Substitutions in a helical minibinder against a Rhodospirillales thioesterase

The target, a thioesterase from Rhodospirillales: MNLLFRMLRVVVAALLGRPVHPLAASVVTLRVWPTDLDPNLHMTNSRYLAMMDIGRLDLIVRTRIWRVLLKRRWAPVLGSSTIRYRRSLAPFQRFRVRTQVICWDEKWLYIEHVFEDLAGEVHAVAMTKGLFLAGGRTVPTAAVLDALGGGQIDSPPVPPGILAWQQAEQEMSARAHTT

The starting binder, 72 residues long: SNVEKLRADYKDDKGLFKGMIRLAKSGIRTARREGKPEDIVQQYIGLLKEVKKDFKKYKAKYRKRLAEELAQ

Here is the predicted structure of the unmutated complex.
């Protein structure tokens, strides 16, 4: 199935469903199609990134955040992603992508994606970090949260895994300058 | 008010549905122009039908919710 077709069906389902709190998890059910497969007949690694895009789309539509983005002309920007693969997804296998903003700092929102089969078994876990631009300028996360909830909301504590990831990214940048 | 918010939300959601309909129609035209297989063209036609059906369903839900708020 075409990725665009899947994205549009997700948007419609999110609009027809009940709104979800911006900080709650959203869950979308998807399926592995032949166009998603690698030569080993499992979902290819790059398609996990596409499914994460669909998961974030479900989140912003289901929470109604998309209305704020449209009205304020905010553009979402993805900074980086990390993914740990645990179990492959087979041809035609149905799975869920659970997507949630789990914490933020002054600049970045941190989003968790969990790939699960229908029995709840974890197949992959990923983190992305993103922000919004307004006219080319970064929108501080405090302004984002204020626009969504109408007040100041403190971030949940940054989990140790995200702190380690932040440090790893800093080290990667430093190594690039030493070569 | 709740009514004002409900009407504003509907306007935004209606615009999104109309955008999705335009995108599906563009997909049909592009697929035909490029000589894509008929099964690909039919996927876009099916998408258009589904989005239109769901928009009608959405409008019915909105009218019911609006009537409930006006009765308060």
């Amino acid at each position: 199935m075409n990725l665009l077709f899947r994205m549009l069906r997700v948007v419609v389902a999110a609009l027809l469903g009940r709104p979800v709190h911006p900080l709650a998890a959203s869950v979308v059910t998807l399926r592995v199609w032949p166009t998603d497969l690698d030569p080993n007949l499992h979902m290819t690694n790059s398609r996990y990134l596409a499914m994460m895009d669909i998961g974030r789309l479900d989140l912003i539509v289901r929470t109604r955040i998309w209305r704020v983005l449209l009205k304020r002309r905010w553009a979402p920007v993805l900074g980086s992603s990390t993914i740990r693969y645990r179990r492959s997804l087979a041809p035609f296998q149905r799975f869920r992508v659970r997507t949630q903003v789990i914490c933020w700092d002054e600049k970045w929102l941190y989003i968790e994606h969990v790939f699960e089969d229908l029995a709840g078994e974890v197949h992959a876990v990923a983190m992305t970090k993103g922000l919004f631009l307004a006219g080319g300028r970064t929108v501080p996360t405090a302004a984002v949260l204020d626009a969504l909830g109408g007040g100041q909301i403190d971030s949940p504590p940054v989990p140790p895994g995200i702190l380690a990831w932040q440090q790893a990214e800093q080290e990667m940048s430093a190594r690039a300058h030493t070569t | 008010s709740n009514v004002e918010k409900l009407r504003a939300d509907y306007k935004d959601d209606k615009g999104l549905f109309k955008g999705m309909i335009r995108l599906a129609k563009s997909g049909i035209r592009t697929a035909r122009r490029e000589g894509k297989p008929e099964d690909i063209v039919q996927q876009y036609i099916g998408l258009l039908k589904e989005v239109k059906k769901d928009f009608k369903k959405y409008k019915a839900k909105y009218r019911k919710r609006l009537a409930e708020e006006l009765a308060q």

The site is helical. The target's N-terminal stretch offers a hydrophobic face of L4, F5, L8, V11, V12, L15 and L16, with R9 alongside, while W66 and R67 lie nearby. The binder meets it with two helices. All structures and effects here come from computation, so they are plausible predictions that no measurement has checked. Each design is compared with the template, the best binder so far.

We begin with L47->A, in the binder's second helix, where leucine rests on the target's F5 and L8. The variant is predicted to bind worse, and the model cannot place it with confidence. Alanine is probably too short to cover those large hydrophobic side chains.

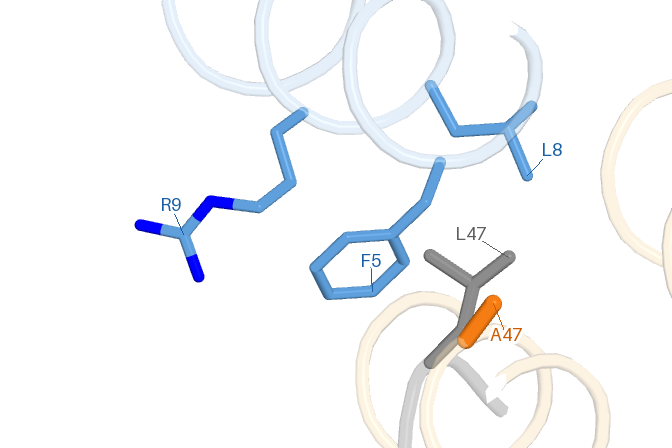
L47->A beside the target's F5, L8 and R9, with the old side chain gray, the new one orange and target residues blue. In every panel, a dashed line is a polar contact in that particular model; the text counts only contacts that most of the models share.

The next design pairs E50->M with Y58->D, both in the second helix. E50 forms a salt bridge with the target's R9, and Y58 leans on its L16. The pair is thought to leave the binder far less able to bind, with no reliable pose. Losing the charge pair or putting a carboxylate against leucine could each be responsible.

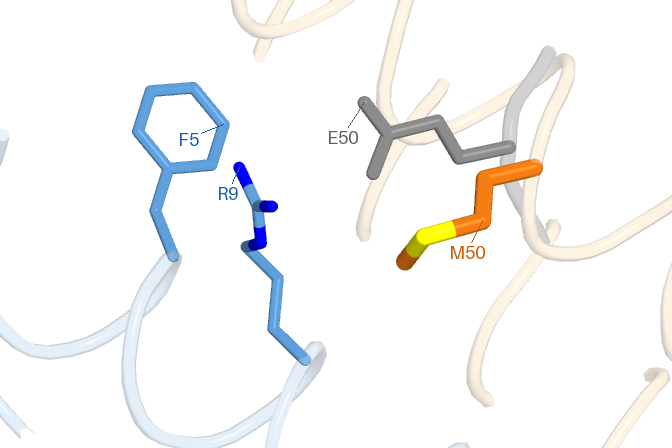
E50->M with the target's F5 and R9.

D13->E lengthens a first-helix acid that pairs with the target's R67. This variant shows much poorer predicted binding and no convincing placement. Since the charge is kept, the position may depend on aspartate's shorter reach.

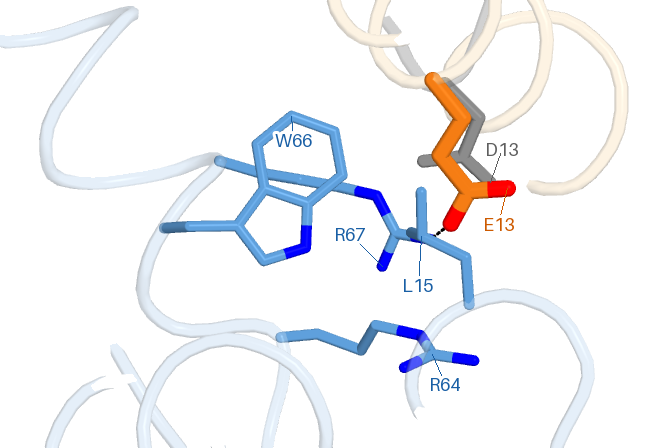
D13->E among the target's L15, R64, W66 and R67.

K57->I replaces a second-helix lysine that has no consistent contact with the target. Here predicted binding improves. I57 packs against the target's L16, likely extending the hydrophobic cover at that end of the site. This design becomes the template.

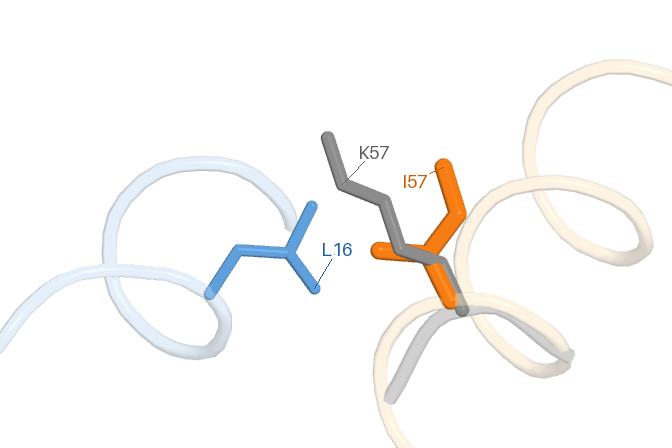
K57->I next to the target's L16.

A24->L enlarges a first-helix residue that does not steadily touch the target. With this substitution, the binder is expected to bind much more strongly. L24 reaches the target's L8, while the binder's L47 picks up R9 and its V51 picks up V12. Leucine seems to fill a gap and help the second helix settle. L24 joins I57 in the template.

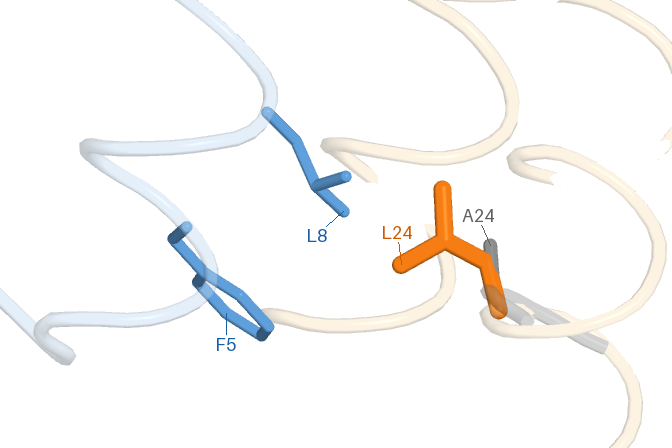
A24->L facing the target's F5 and L8.

D9->N neutralizes a first-helix residue that both packs and forms a salt bridge with the target's R67. In the model, this form performs on a par with the template. N9 keeps the packing and makes a hydrogen bond to R67, apparently an adequate replacement. The binder's K5 also ceases to sit near that like-charged arginine. The template keeps D9.

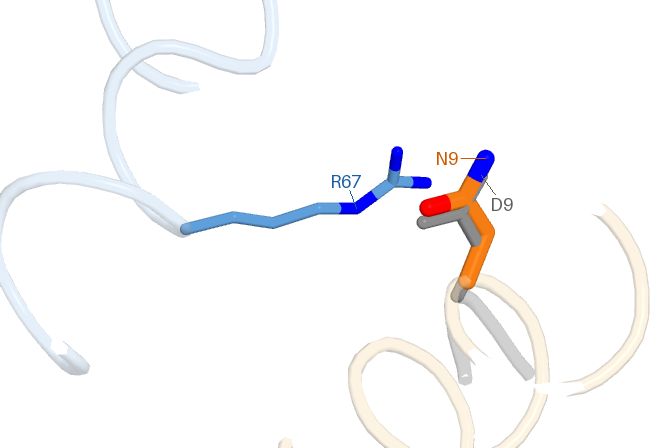
D9->N beside the target's R67.

R65->E reverses a charge late in the binder's second helix, where arginine makes no lasting target contact. The prediction is that it binds about the same. Glutamate also stays clear of the target, which presumably explains the indifference, and it is not adopted.

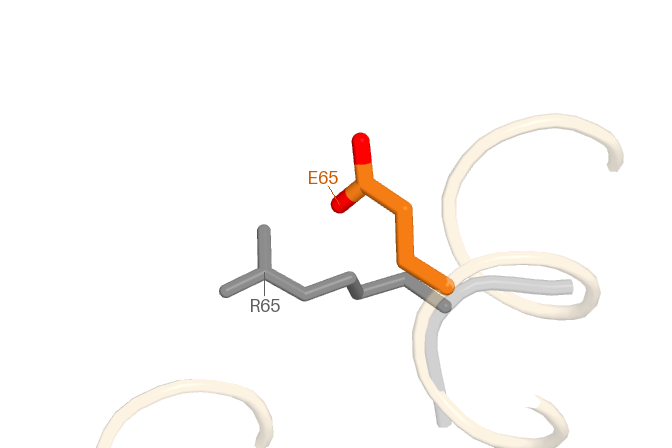
R65->E, with no target residue near enough to draw.

Next come L24->Y and L47->I together. The binder's L24 touches the target's L8, and its L47 touches F5, L8 and R9. The combination is thought to leave it far less able to bind, and its pose is uncertain. Tyrosine may crowd the space, or isoleucine's branch near the backbone may fit badly; this design cannot separate the two.

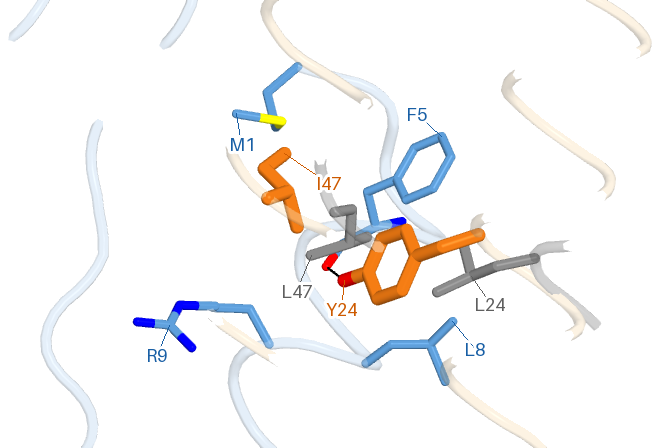
L24->Y and L47->I with the target's M1, F5, L8 and R9.

Q43->V changes a second-helix glutamine lying against the target's F5. The variant shows much poorer binding in the model. V43 still touches F5, and the binder's V51 loses the target's V12, but these contacts hardly explain so large a drop. Valine's weaker preference for helices might contribute.

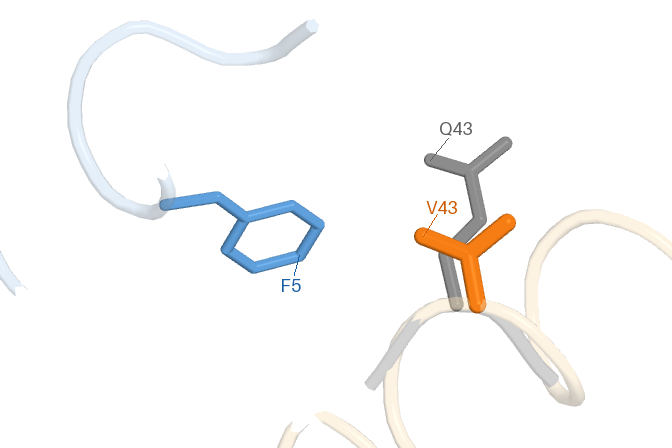
Q43->V against the target's F5.

D12->N and Y44->V alter one residue in each binder helix. D12 packs on the target's W66, and Y44 on its F5. Predicted binding suffers badly, and no dependable pose emerges. One substitution removes an acid near a basic patch and the other takes an aromatic ring away from F5, so either could be at fault.

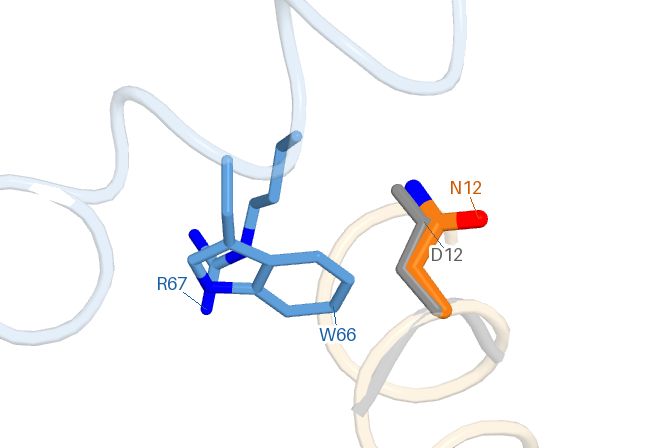
D12->N near the target's W66 and R67.

L47->K puts a charge in place of the binder leucine that spans the target's F5, L8 and R9. So edited, the binder should bind about as strongly, according to the model. K47 keeps only F5, while the binder's L23 loses L8 and its V51 loses V12. Lysine's long aliphatic stem may supply cover that alanine could not. The template retains leucine.

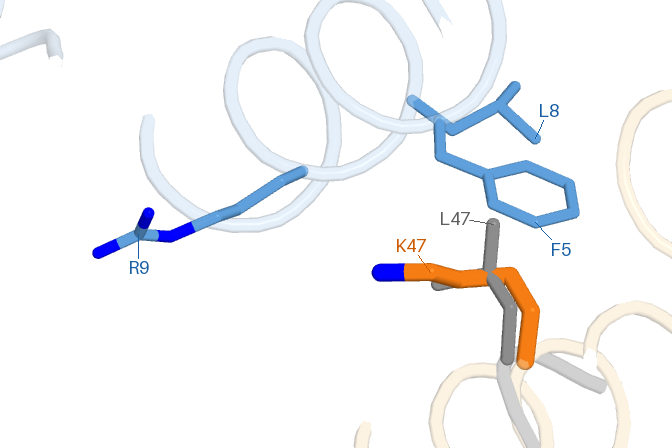
L47->K with the target's F5, L8 and R9.

D9->Y is then combined with Q43->V, replacing binder residues that meet the target's R67 and F5, respectively. This form is computed to perform far worse than the template, without a trustworthy pose. Q43->V was already very costly alone, so we learn little about tyrosine at position 9.

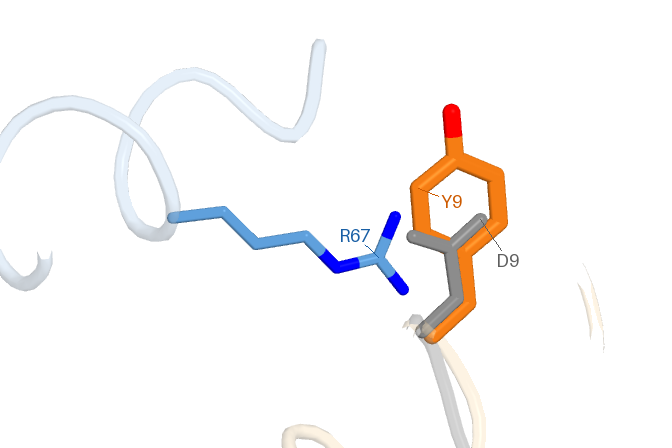
D9->Y beside the target's R67.

E50->D shortens the binder acid that pairs with the target's R9. The model has it binding about the same. D50 preserves the salt bridge, suggesting that this pairing tolerates either length of acid. E50 stays in the template.

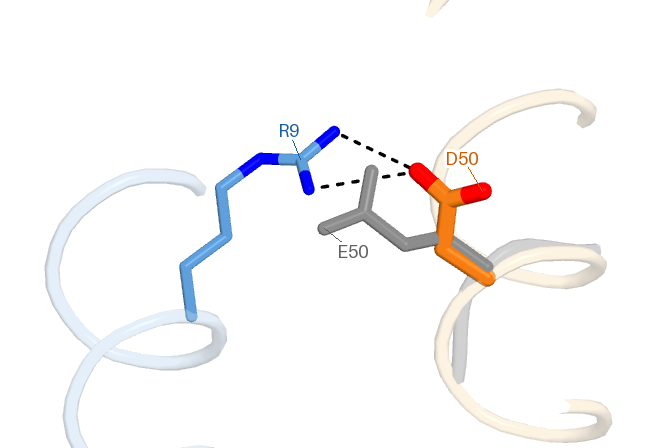
E50->D opposite the target's R9.

L23->N swaps out a first-helix leucine that packs on the target's L4 and L8. The substitution is thought to leave the binder far less able to bind. N23 holds no steady contact with the target, and a short polar amide is probably a poor partner for those leucines.

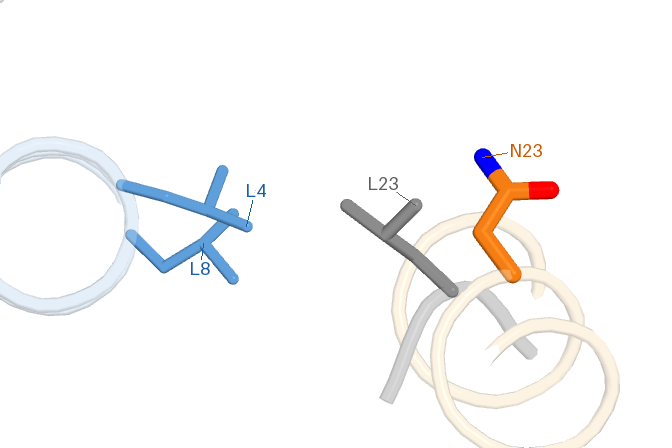
L23->N near the target's L4 and L8.

Another design combines D12->Y, where the binder touches the target's W66, with Q43->M, where it touches F5. It shows much poorer predicted binding. Y12 lies against R67, L70 and K71 instead of W66, and M43 stays on F5, while the binder's L47 loses R9 and its V51 loses V12. The bulky ring may shift the binder, though the loss of glutamine could matter as much.

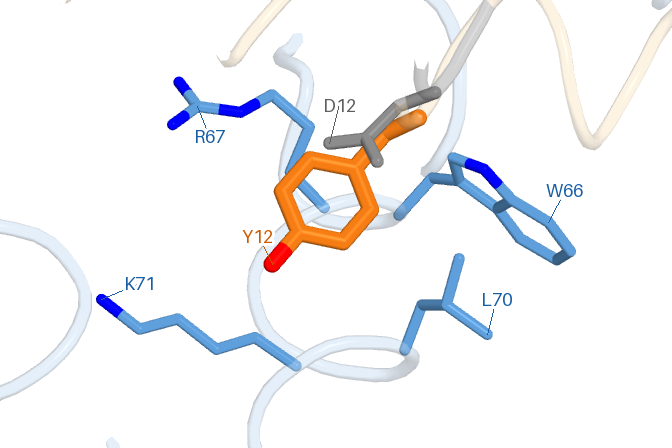
D12->Y among the target's W66, R67, L70 and K71.

L47->M and K61->Q both lie in the binder's second helix. L47 covers the target's F5, L8 and R9, and K61 hydrogen-bonds to the backbone of its L16. With this pair, predicted binding improves. M47 keeps leucine's partners, Q61 keeps the hydrogen bond and also packs on L16, and the binder's E50 now packs on R9. The binder's L23 loses L8 and its V51 loses V12. Methionine's flexibility or glutamine's closer fit could account for the gain, and both go into the template.

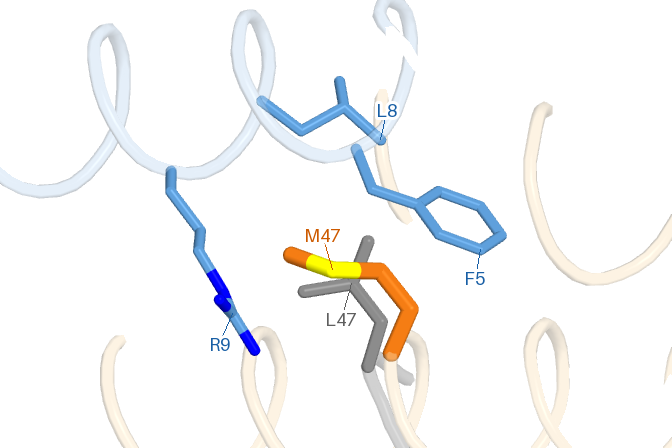
L47->M with the target's F5, L8 and R9.

F17->M replaces a first-helix ring that sits on the target's V12 and L15. This binder is expected to bind less strongly. M17 touches the same residues, so the contacts alone do not explain the decline; a broad, rigid ring may simply cover them better. F17 stays.

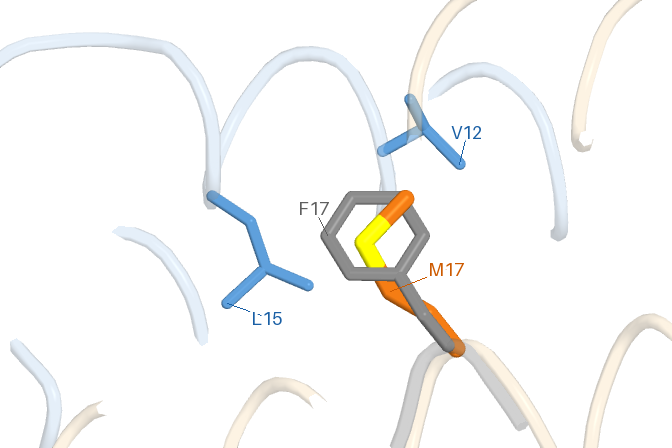
F17->M against the target's V12 and L15.

The best design overall carries A24->L, L47->M, K57->I and K61->Q. It is predicted to bind far better than the starting binder, with a confidently modelled interface.

Its sequence: SNVEKLRADYKDDKGLFKGMIRLLKSGIRTARREGKPEDIVQQYIGMLKEVKKDFKIYKAQYRKRLAEELAQ

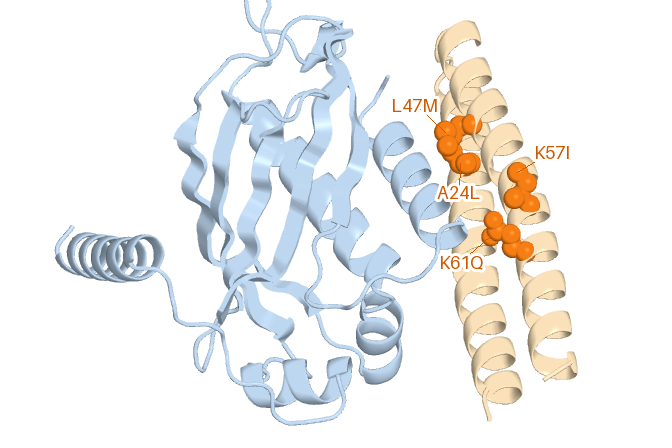
The final complex, with the target pale blue, the binder pale orange and side chains that differ from the start as orange spheres.

For this target, the predictions favor continuous hydrophobic cover of the N-terminal helix. On the binder, that means leucines at 23 and 24 over the target's L4, F5 and L8, phenylalanine at 17 over V12 and L15, and isoleucine at 57 against L16. The binder's L16 and M20 complete this surface, though neither was varied. Position 47 appears to want a long side chain, with leucine, methionine and even lysine accommodated. Q43 is best kept beside the target's F5. Y44, Y58 and Q61 also contact the target, but their individual contributions remain unresolved.

Around that core, the model favors acids facing the target's basic residues: aspartate at binder position 13 for R67, aspartate at 12, which pairs with K71 in the best design, and either acid at 50 for R9. Position 9 accepts aspartate or asparagine, and 65 tolerates a charge reversal. The predictions argue against alanine at 47, asparagine at 23, valine at 43, methionine at 17 and glutamate at 13, even though some of these keep the original contact or charge.